# Side-chain swaps in an antibody Fv against a Rieske domain

The starting design was an antibody Fv modelled against a Rieske (2Fe-2S) domain-containing protein from Pseudomonadota. All structures and effects on binding described here came from computation rather than experiment.

Target sequence: MHQACAFARLCKAGDVADGQAIKVEKNGLTLAVFNIQGEYFVTNDTCTHGPGSLSEGYIEGDVVECDFHNGSFNIKTGEVVAPPCMIPLKTYKTRVEDGEVSIEIDGE

Starting design: VH: EVQLVESGGGLVQPKGSLKLSCATSGFTFSEYRMHWVRQAPGKDLEWVARIRSKSNGGATYYAASVKDRITISRDDSQSMLYLEMNSLRSEDTAMYYCVREDPPRLKYYESFWGQGTTLTVSS VL: EIQMTQTTSSLSASLGDRVTISCRASQDIVITVNWYQQQPDGAVKLLIYYSSNLASGVPSRFSGSGSGTDYSLTITNLEQEDIATYFCQQIYTNYYTFGGGTKLEIK

Here is the predicted structure of the unmutated complex.
Amino acid sequence: MHQACAFARLCKAGDVADGQAIKVEKNGLTLAVFNIQGEYFVTNDTCTHGPGSLSEGYIEGDVVECDFHNGSFNIKTGEVVAPPCMIPLKTYKTRVEDGEVSIEIDGE
Amino acid sequence: EVQLVESGGGLVQPKGSLKLSCATSGFTFSEYRMHWVRQAPGKDLEWVARIRSKSNGGATYYAASVKDRITISRDDSQSMLYLEMNSLRSEDTAMYYCVREDPPRLKYYESFWGQGTTLTVSS
Amino acid sequence: EIQMTQTTSSLSASLGDRVTISCRASQDIVITVNWYQQQPDGAVKLLIYYSSNLASGVPSRFSGSGSGTDYSLTITNLEQEDIATYFCQQIYTNYYTFGGGTKLEIK
């Protein structure tokens, strides 16, 4: 009954410099891919307060600040760090294999 | 101890130029956002310009009243903040404060203000 | 630009009183409001951040509240040192604005 989860490939690990993010559009999703000290994290790109883009945002440590308003999130957990953001950011289970960054997508 | 010391104020003629400085100590300057706030005699506080840390992209923001005439900058190696002002007008006459802004990752929020330096644009 | 309005430019109150200073934003700013105290000599310090959080070293007789467009600073048990001008500030966007200030005098 249970089927293995599929992974969608997003980018090469080398496309994202340490402390930076890129925007990736894949399978109808608009995603932000972060490199934090050699670890990769993926979230929705759109700030939950809107209309800011998190891949264009400002990163300090594990925190990204929206590029339009001063709200912020924890990159690893999606939890709100500062207002005006009030709704957690969706995060994705991420895998790096053979230099490629992928996320788990829900089958159903 | 956190210290912010403004300097470079004085009397200037209209259309002149001036560069304000803020010498900082007692904290890791490169990790902090900084801004300038001014207050004309007997008037309200007015935010002037803001600069993010260089690790946070070093982006700059200006009040509409001063855009295109004023440049905020920082020298992290010397722990110095600057405000370069051109095409000065009488309405630029004010006390100018250097202000440290806490980064979003801190558990608490503090704001440190310098004593200010006075710019007077002669009429 | 987001405007911050303090309709009361000055207040007079007695020692020991409770006063409330109001600040209205031109749009919803989702608690992104700071409050500052400016002493008569010009010195400025932060009192309240994000609408209701007390800054380090500030007496507990200061408090802040509000949401949406309407914010306030409350001072209880007024003391002589509270003679100052009080400013609200929005930090909702990258472009900050201050309210016009409310001068507090002890009668």

Heavy-chain residues carry H:, light-chain residues carry L:, and unprefixed residues belong to the target. Numbering runs sequentially along each chain, without an antibody numbering scheme.

The heavy chain faced the target's acidic strands. H:Arg33 formed salt bridges with Glu60 and Glu65, H:Arg52 with Glu65, and H:Arg105 with Glu60, while CDR-H2 and framework H:Tyr61 gathered around Tyr58. The light chain covered the neighbouring loops. CDR-L1 and L:Tyr50 lay over the Pro83, Pro84 and Met86 patch, and CDR-L3 hydrogen-bonded to Asn70 and His49.

Each variant was built on and compared with the best design so far, called the template.

## 1. H:R105K

H:Arg105, in CDR-H3, formed a salt bridge with Glu60. With lysine there, predicted binding was essentially unchanged, and the template stayed. The lysine rested against Val63 instead of pairing with Glu60, suggesting that this particular bridge contributed little.

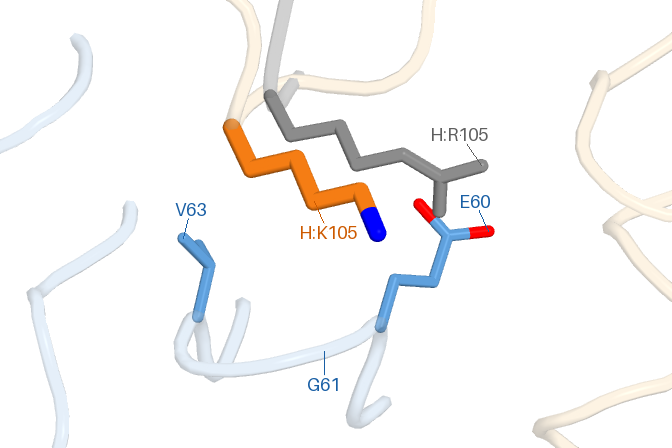
H:R105K near Glu60, Gly61 and Val63, with the old side chain gray, the new one orange and target residues blue. Dashes in these pictures mark polar contacts in a single prediction; a bond that most other predictions lack is treated as absent in the text.

## 2. L:I31V

L:Ile31, in CDR-L1, lay against Pro83. Shortening it to valine was predicted to be tolerated but brought no gain, so isoleucine stayed. Valine still reached Pro83, although H:Ala59 lost touch with Tyr58. Either branched hydrophobic side chain seemed enough to cover the proline ring.

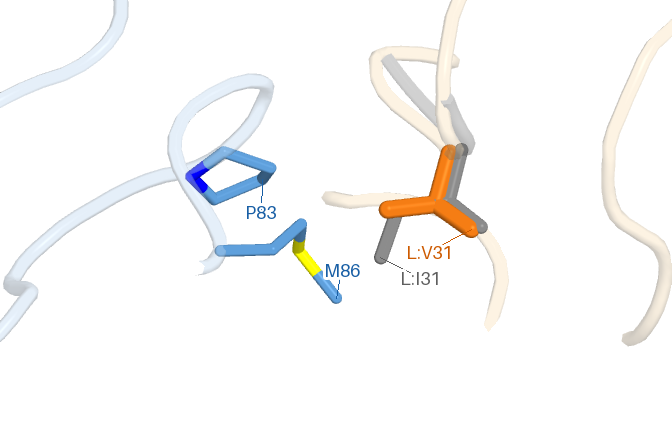
L:I31V beside Pro83 and Met86.

## 3. H:R52L and H:D102P

H:Arg52, in CDR-H2, leaned on Tyr58 and paired with Glu65, whereas H:Asp102, in CDR-H3, had no consistent target contact. The variant was predicted to bind far more weakly and was dropped. It could not be placed reliably on the target. Leucine cannot hydrogen-bond to a carboxylate through its side chain, and proline restricts a loop's backbone, so either swap could have been responsible.

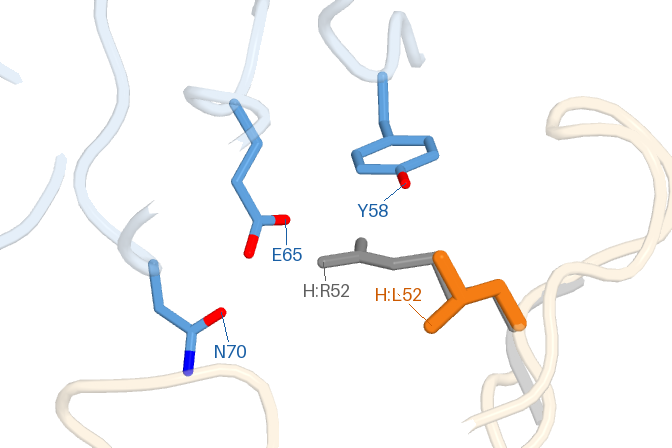
H:R52L overlaid on the template's pose, with Tyr58, Glu65 and Asn70.

## 4. H:R52Q

Here only H:Arg52, the partner of Tyr58 and Glu65, was replaced. The predicted effect was strongly negative, and arginine stayed. No dependable binding pose emerged. Glutamine is polar but shorter and uncharged, so it probably could not both cover Tyr58 and engage Glu65.

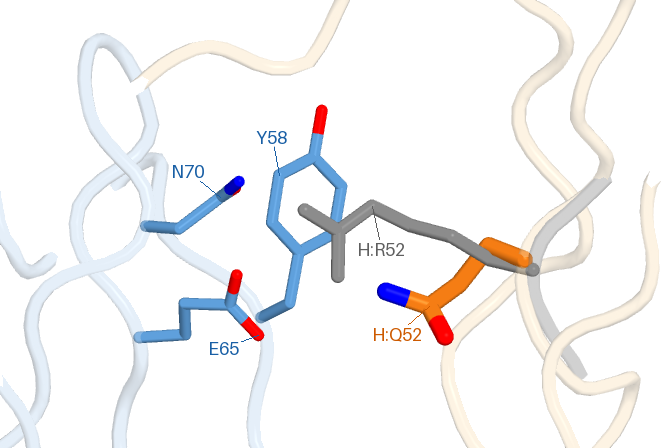
H:R52Q overlaid on the template's pose, with Tyr58, Glu65 and Asn70.

## 5. H:R52Y

This swap put an aromatic ring in place of the same arginine, which spanned Tyr58 and Glu65. The variant was predicted to bind more tightly and became the template. H:Tyr52 packed against both residues and hydrogen-bonded to Glu65. A positive charge was apparently unnecessary here: tyrosine offered a broad, rigid surface for Tyr58 and a hydroxyl donor for the carboxylate.

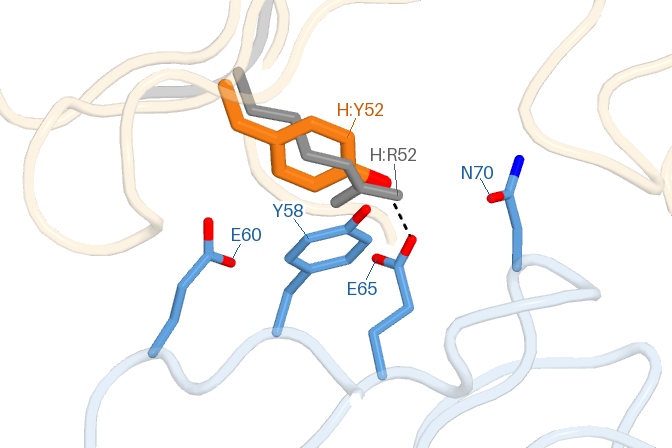
H:R52Y among Tyr58, Glu60, Glu65 and Asn70.

## 6. H:Y52R and H:N56D

H:Tyr52, which touched Tyr58 and bonded to Glu65, went back to arginine. Its CDR-H2 neighbour H:Asn56, which lay on Tyr58 and hydrogen-bonded to the Ile59 backbone, became aspartate. Predicted binding was reduced, and neither swap was kept.

Arginine restored its Glu65 bridge without packing on Tyr58, and the aspartate sat close to the like charge of Glu65. The bridge from H:Arg33 to Glu60 disappeared, as did contacts of H:Ala59 with Tyr58 and L:Ile31 with Met86. Repulsion may have contributed, but the reversion alone would be expected to cost something.

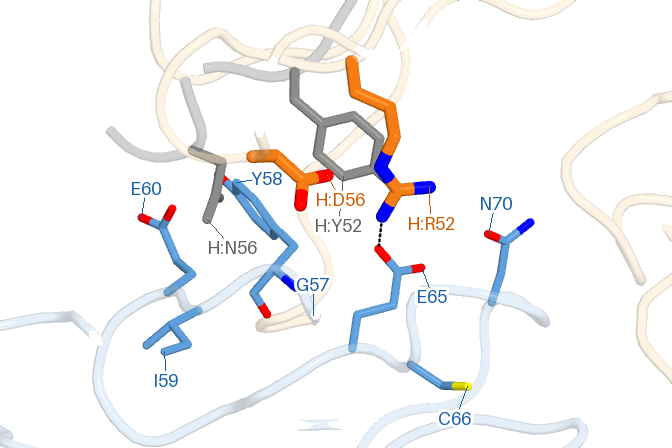
H:Y52R and H:N56D, with target residues including Tyr58, Ile59, Glu60 and Glu65.

## 7. H:P103N and L:T93W

H:Pro103, in CDR-H3, sat against Glu60, and L:Thr93, in CDR-L3, made a backbone hydrogen bond to Asn70. Together the swaps were predicted to be damaging, so the template stood.

The asparagine only grazed Glu60. Tryptophan kept the backbone bond and added packing on Phe68 and His69. Elsewhere, H:Arg50 bonded to Asn70 and H:Arg105 met Val63, while H:Ala59 left Tyr58. These mostly added contacts did not explain the decline, though losing proline may have loosened CDR-H3.

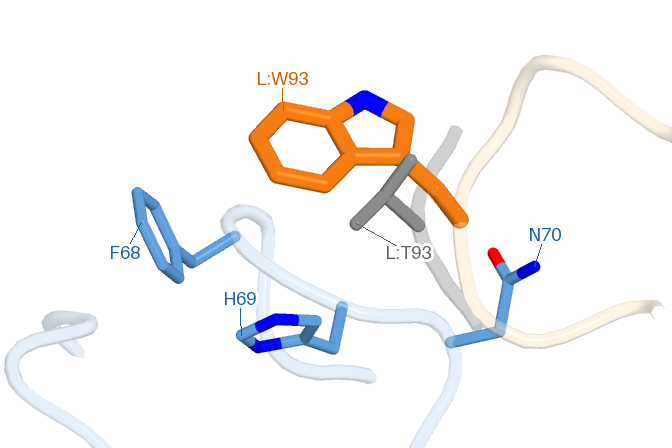
L:T93W beside Phe68, His69 and Asn70.

## 8. H:R33H

H:Arg33, in CDR-H1, bridged both Glu60 and Glu65. With histidine, the design was predicted to bind much worse, and the swap was discarded. The model found no convincing pose. Histidine is shorter and mostly neutral at physiological pH, so it likely lacked the reach and charge to serve two carboxylates.

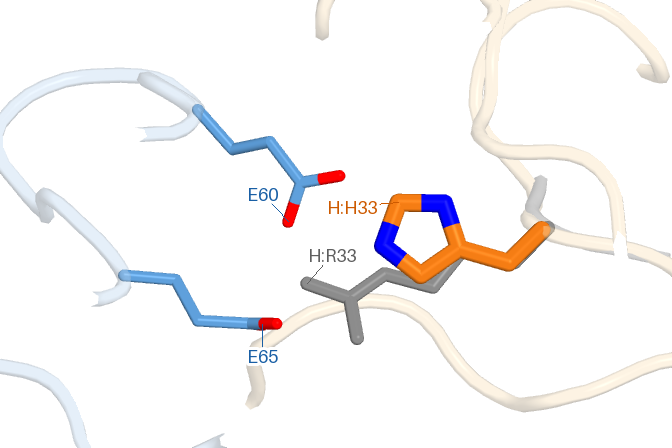
H:R33H overlaid on the template's pose, with Glu60 and Glu65.

## 9. L:N94L and L:Y96E

Both positions lie in CDR-L3. L:Asn94 lightly brushed Tyr58, Glu65, Asp67 and Asn70, and L:Tyr96 just reached Asn70. Predicted binding was sharply reduced, leaving the template in place.

With no trustworthy pose, the cause remained uncertain. Leucine put a nonpolar group in polar surroundings, and glutamate brought negative charge toward an acidic surface. Removing the tyrosine could also have disturbed the loop or the pairing of the two chains.

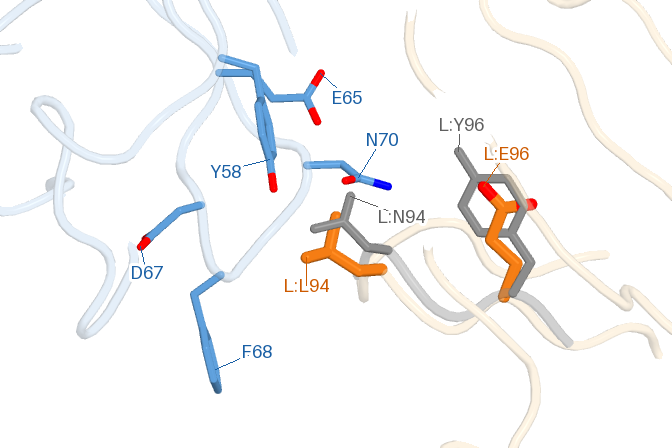
L:N94L and L:Y96E overlaid on the template's pose, with Tyr58, Glu65, Asp67, Phe68 and Asn70.

## 10. H:R33G and H:Y52F

H:Arg33 paired with Glu60 and Glu65, while H:Tyr52 covered Tyr58 and hydrogen-bonded to Glu65. This pair of swaps was predicted to be severely damaging and was set aside. The variant had no well-defined placement. Both side-chain bonding partners of Glu65 had gone at once, a plausible cause, although their separate shares could not be judged.

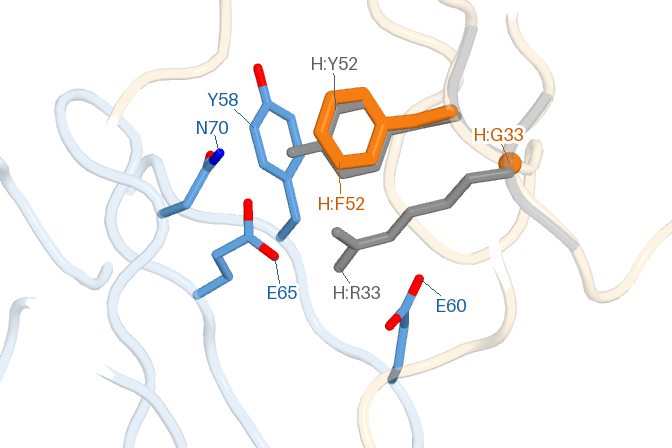
H:R33G and H:Y52F overlaid on the template's pose, with Tyr58, Glu60, Glu65 and Asn70.

## 11. H:R105S and L:N94Q

In this template, H:Arg105 rested on Val81, and L:Asn94 made only glancing contact with Tyr58, Glu65, Asp67 and Asn70. Predicted binding was improved, and the variant became the template with both swaps.

L:Gln94 hydrogen-bonded to the Asp67 backbone, probably because its extra methylene brought the amide within reach. H:Ser105 only skimmed Val81 and Ala82, and L:Ile31 lost contact with Met86. The new bond was an appealing explanation, but shedding a long, flexible arginine might also have helped, and neither swap was tested alone.

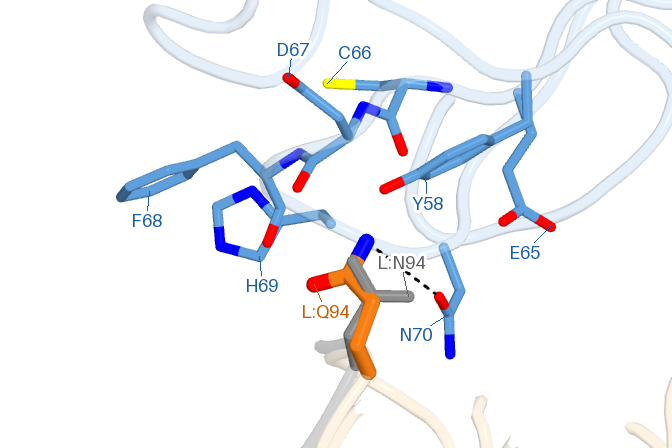
L:N94Q, with target residues including Glu65, Asp67, Phe68 and Asn70.

## 12. H:P104L

H:Pro104, in CDR-H3, sat at the fringe of Glu65, Ser72, Val81 and Ala82. The leucine variant was predicted to bind more weakly, so proline stayed.

Leucine packed on Glu60 and Glu65 and made a backbone hydrogen bond to Glu60. L:Ile31 also regained Met86, and L:Gln94 met Phe68. However, H:Arg33 lost its Glu60 bridge, and H:Leu106 came away from Val81 and Pro83. The loop had apparently rearranged, trading a charge pair for a greasy side chain beside two carboxylates.

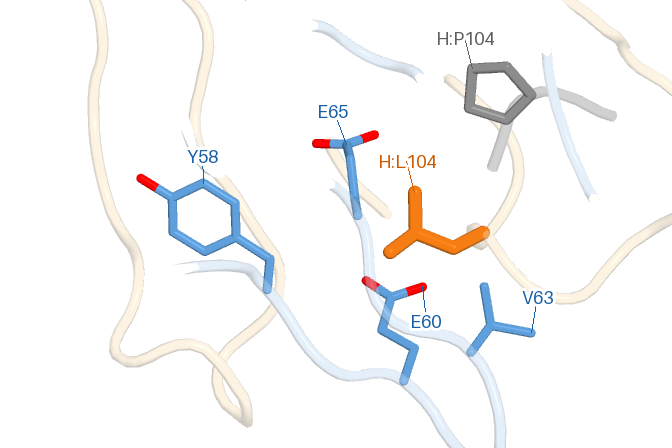
H:P104L with the old binder overlaid on the new pose, showing Tyr58, Glu60, Val63 and Glu65.

## 13. H:D102P and L:T93D

H:Asp102 had no lasting contact with the target, and L:Thr93 bonded to Asn70 through its backbone. The predicted effect was negative, and the template was retained.

Proline also stayed clear of the target, and aspartate preserved the Asn70 bond. Other contacts shifted: H:Ser53 bonded to Glu60, H:Pro104 packed on Glu60 and L:Ile31 reached Met86, while H:Leu106 lost Val81 and Pro83. A reshaped CDR-H3 or the new charge in CDR-L3 could have accounted for the decline.

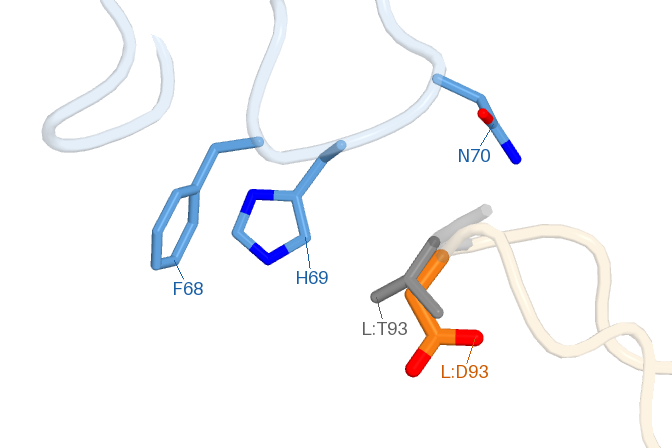
L:T93D beside Phe68, His69 and Asn70.

## 14. H:L106I

H:Leu106, in CDR-H3, made a backbone-to-backbone hydrogen bond with Val81 and lay against Pro83. Isoleucine left predicted binding about the same and was not adopted. Both contacts survived, as might be expected for a main-chain bond and a side chain of similar size and character.

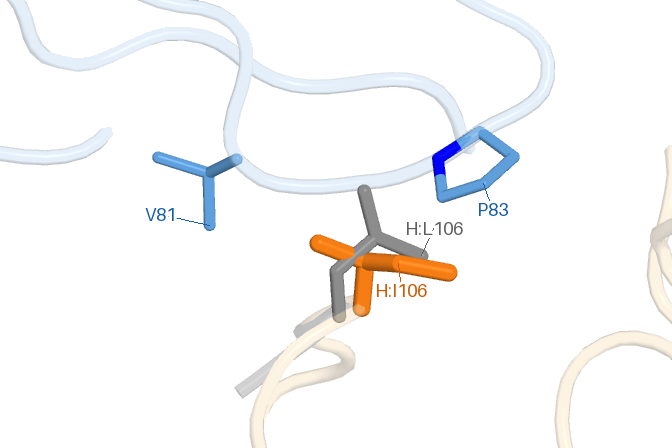
H:L106I beside Val81 and Pro83.

## 15. H:Y52F and L:T93D

H:Tyr52 packed on Tyr58 and Glu65 and hydrogen-bonded to the latter, while L:Thr93 held its backbone bond to Asn70. The variant was predicted to bind far worse and was rejected.

Phenylalanine kept the Tyr58 packing but lost Glu65, and aspartate again kept the Asn70 bond. The missing hydroxyl was the likeliest culprit, since L:T93D had accompanied a milder decline in variant 13. That variant had a different second swap, however, so the comparison was only suggestive.

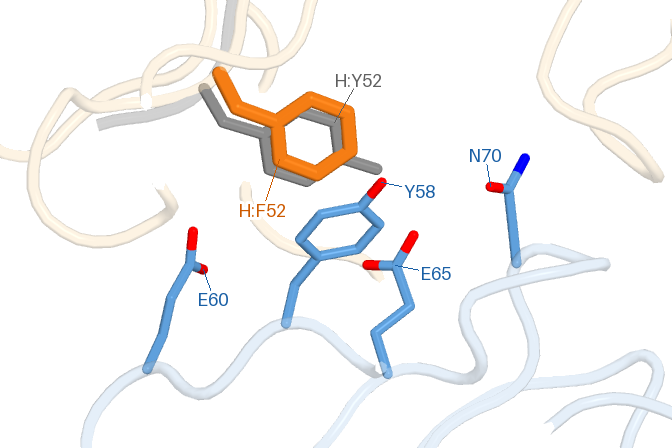
H:Y52F among Tyr58, Glu60, Glu65 and Asn70.

## 16. H:L106F

H:Leu106, with its Val81 backbone bond and Pro83 packing, was enlarged to phenylalanine. The swap was predicted to be tolerated, with no real benefit, and leucine stayed.

Phenylalanine made no persistent target contact. Instead, H:Pro104 settled against Val63 and Ser72, and H:Ser105 against Val63. The loop seemed able to compensate, so losing the H:Leu106 contacts may not by itself have explained variants 12 and 13.

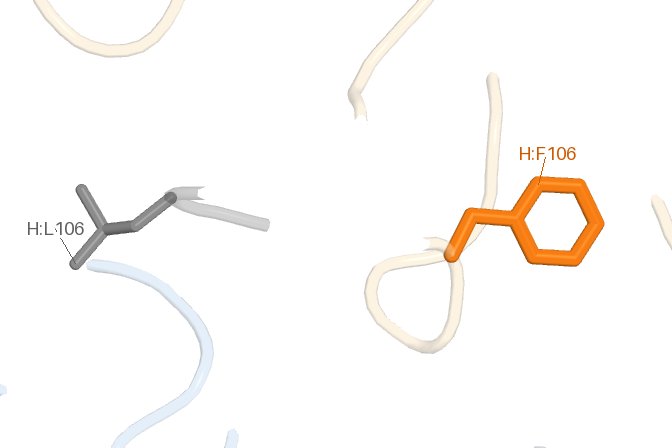
H:L106F with the old binder overlaid on the new pose, and no target residue near enough to draw.

## The resulting design

The best design was variant 11, carrying H:R52Y, H:R105S and L:N94Q. It was predicted to bind far more tightly than the starting Fv, with moderate confidence in the modelled interface.

Final design: VH: EVQLVESGGGLVQPKGSLKLSCATSGFTFSEYRMHWVRQAPGKDLEWVARIYSKSNGGATYYAASVKDRITISRDDSQSMLYLEMNSLRSEDTAMYYCVREDPPSLKYYESFWGQGTTLTVSS VL: EIQMTQTTSSLSASLGDRVTISCRASQDIVITVNWYQQQPDGAVKLLIYYSSNLASGVPSRFSGSGSGTDYSLTITNLEQEDIATYFCQQIYTQYYTFGGGTKLEIK

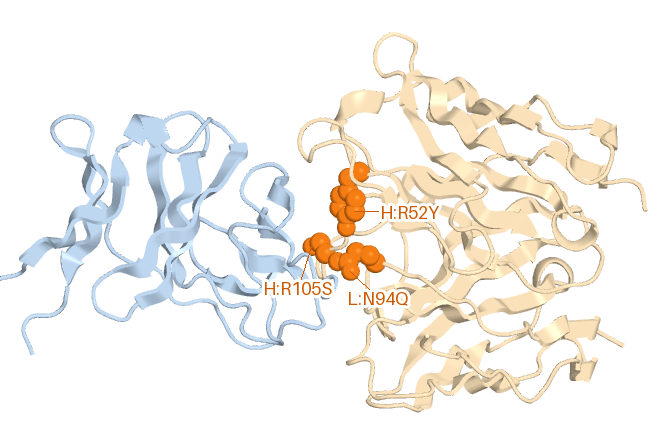
The final complex, with the target pale blue, the binder pale orange and side chains differing from the start as orange spheres.

## What this target wants

The predictions favored a heavy chain that satisfied Glu60 and Glu65 while covering Tyr58. That meant a long, positive arginine at H:33 and tyrosine at H:52, which offered both a ring and a hydrogen-bond donor. H:Asn56, H:Ala59 and H:Tyr61 completed the setting around Tyr58.

On the light chain, the favored design laid CDR-L1 and L:Tyr50 over the proline patch, with either isoleucine or valine serving at L:31. L:Tyr92 engaged His49, His69 and Pro84, and the backbone from L:91 to L:93 held Asn70, although L:91 and L:92 were never varied. Glutamine at L:94 reached the Asp67 backbone and was favored together with serine at H:105. H:106 accepted leucine, isoleucine or phenylalanine.

The predictions argued against shortening H:Arg33, leaving H:52 unable to reach and bond with Glu65, or replacing the CDR-H3 prolines. Every variant that introduced an acidic residue also fared worse, as would suit this acidic surface, though each carried a second swap. Extra contacts alone were no guarantee of better predicted binding.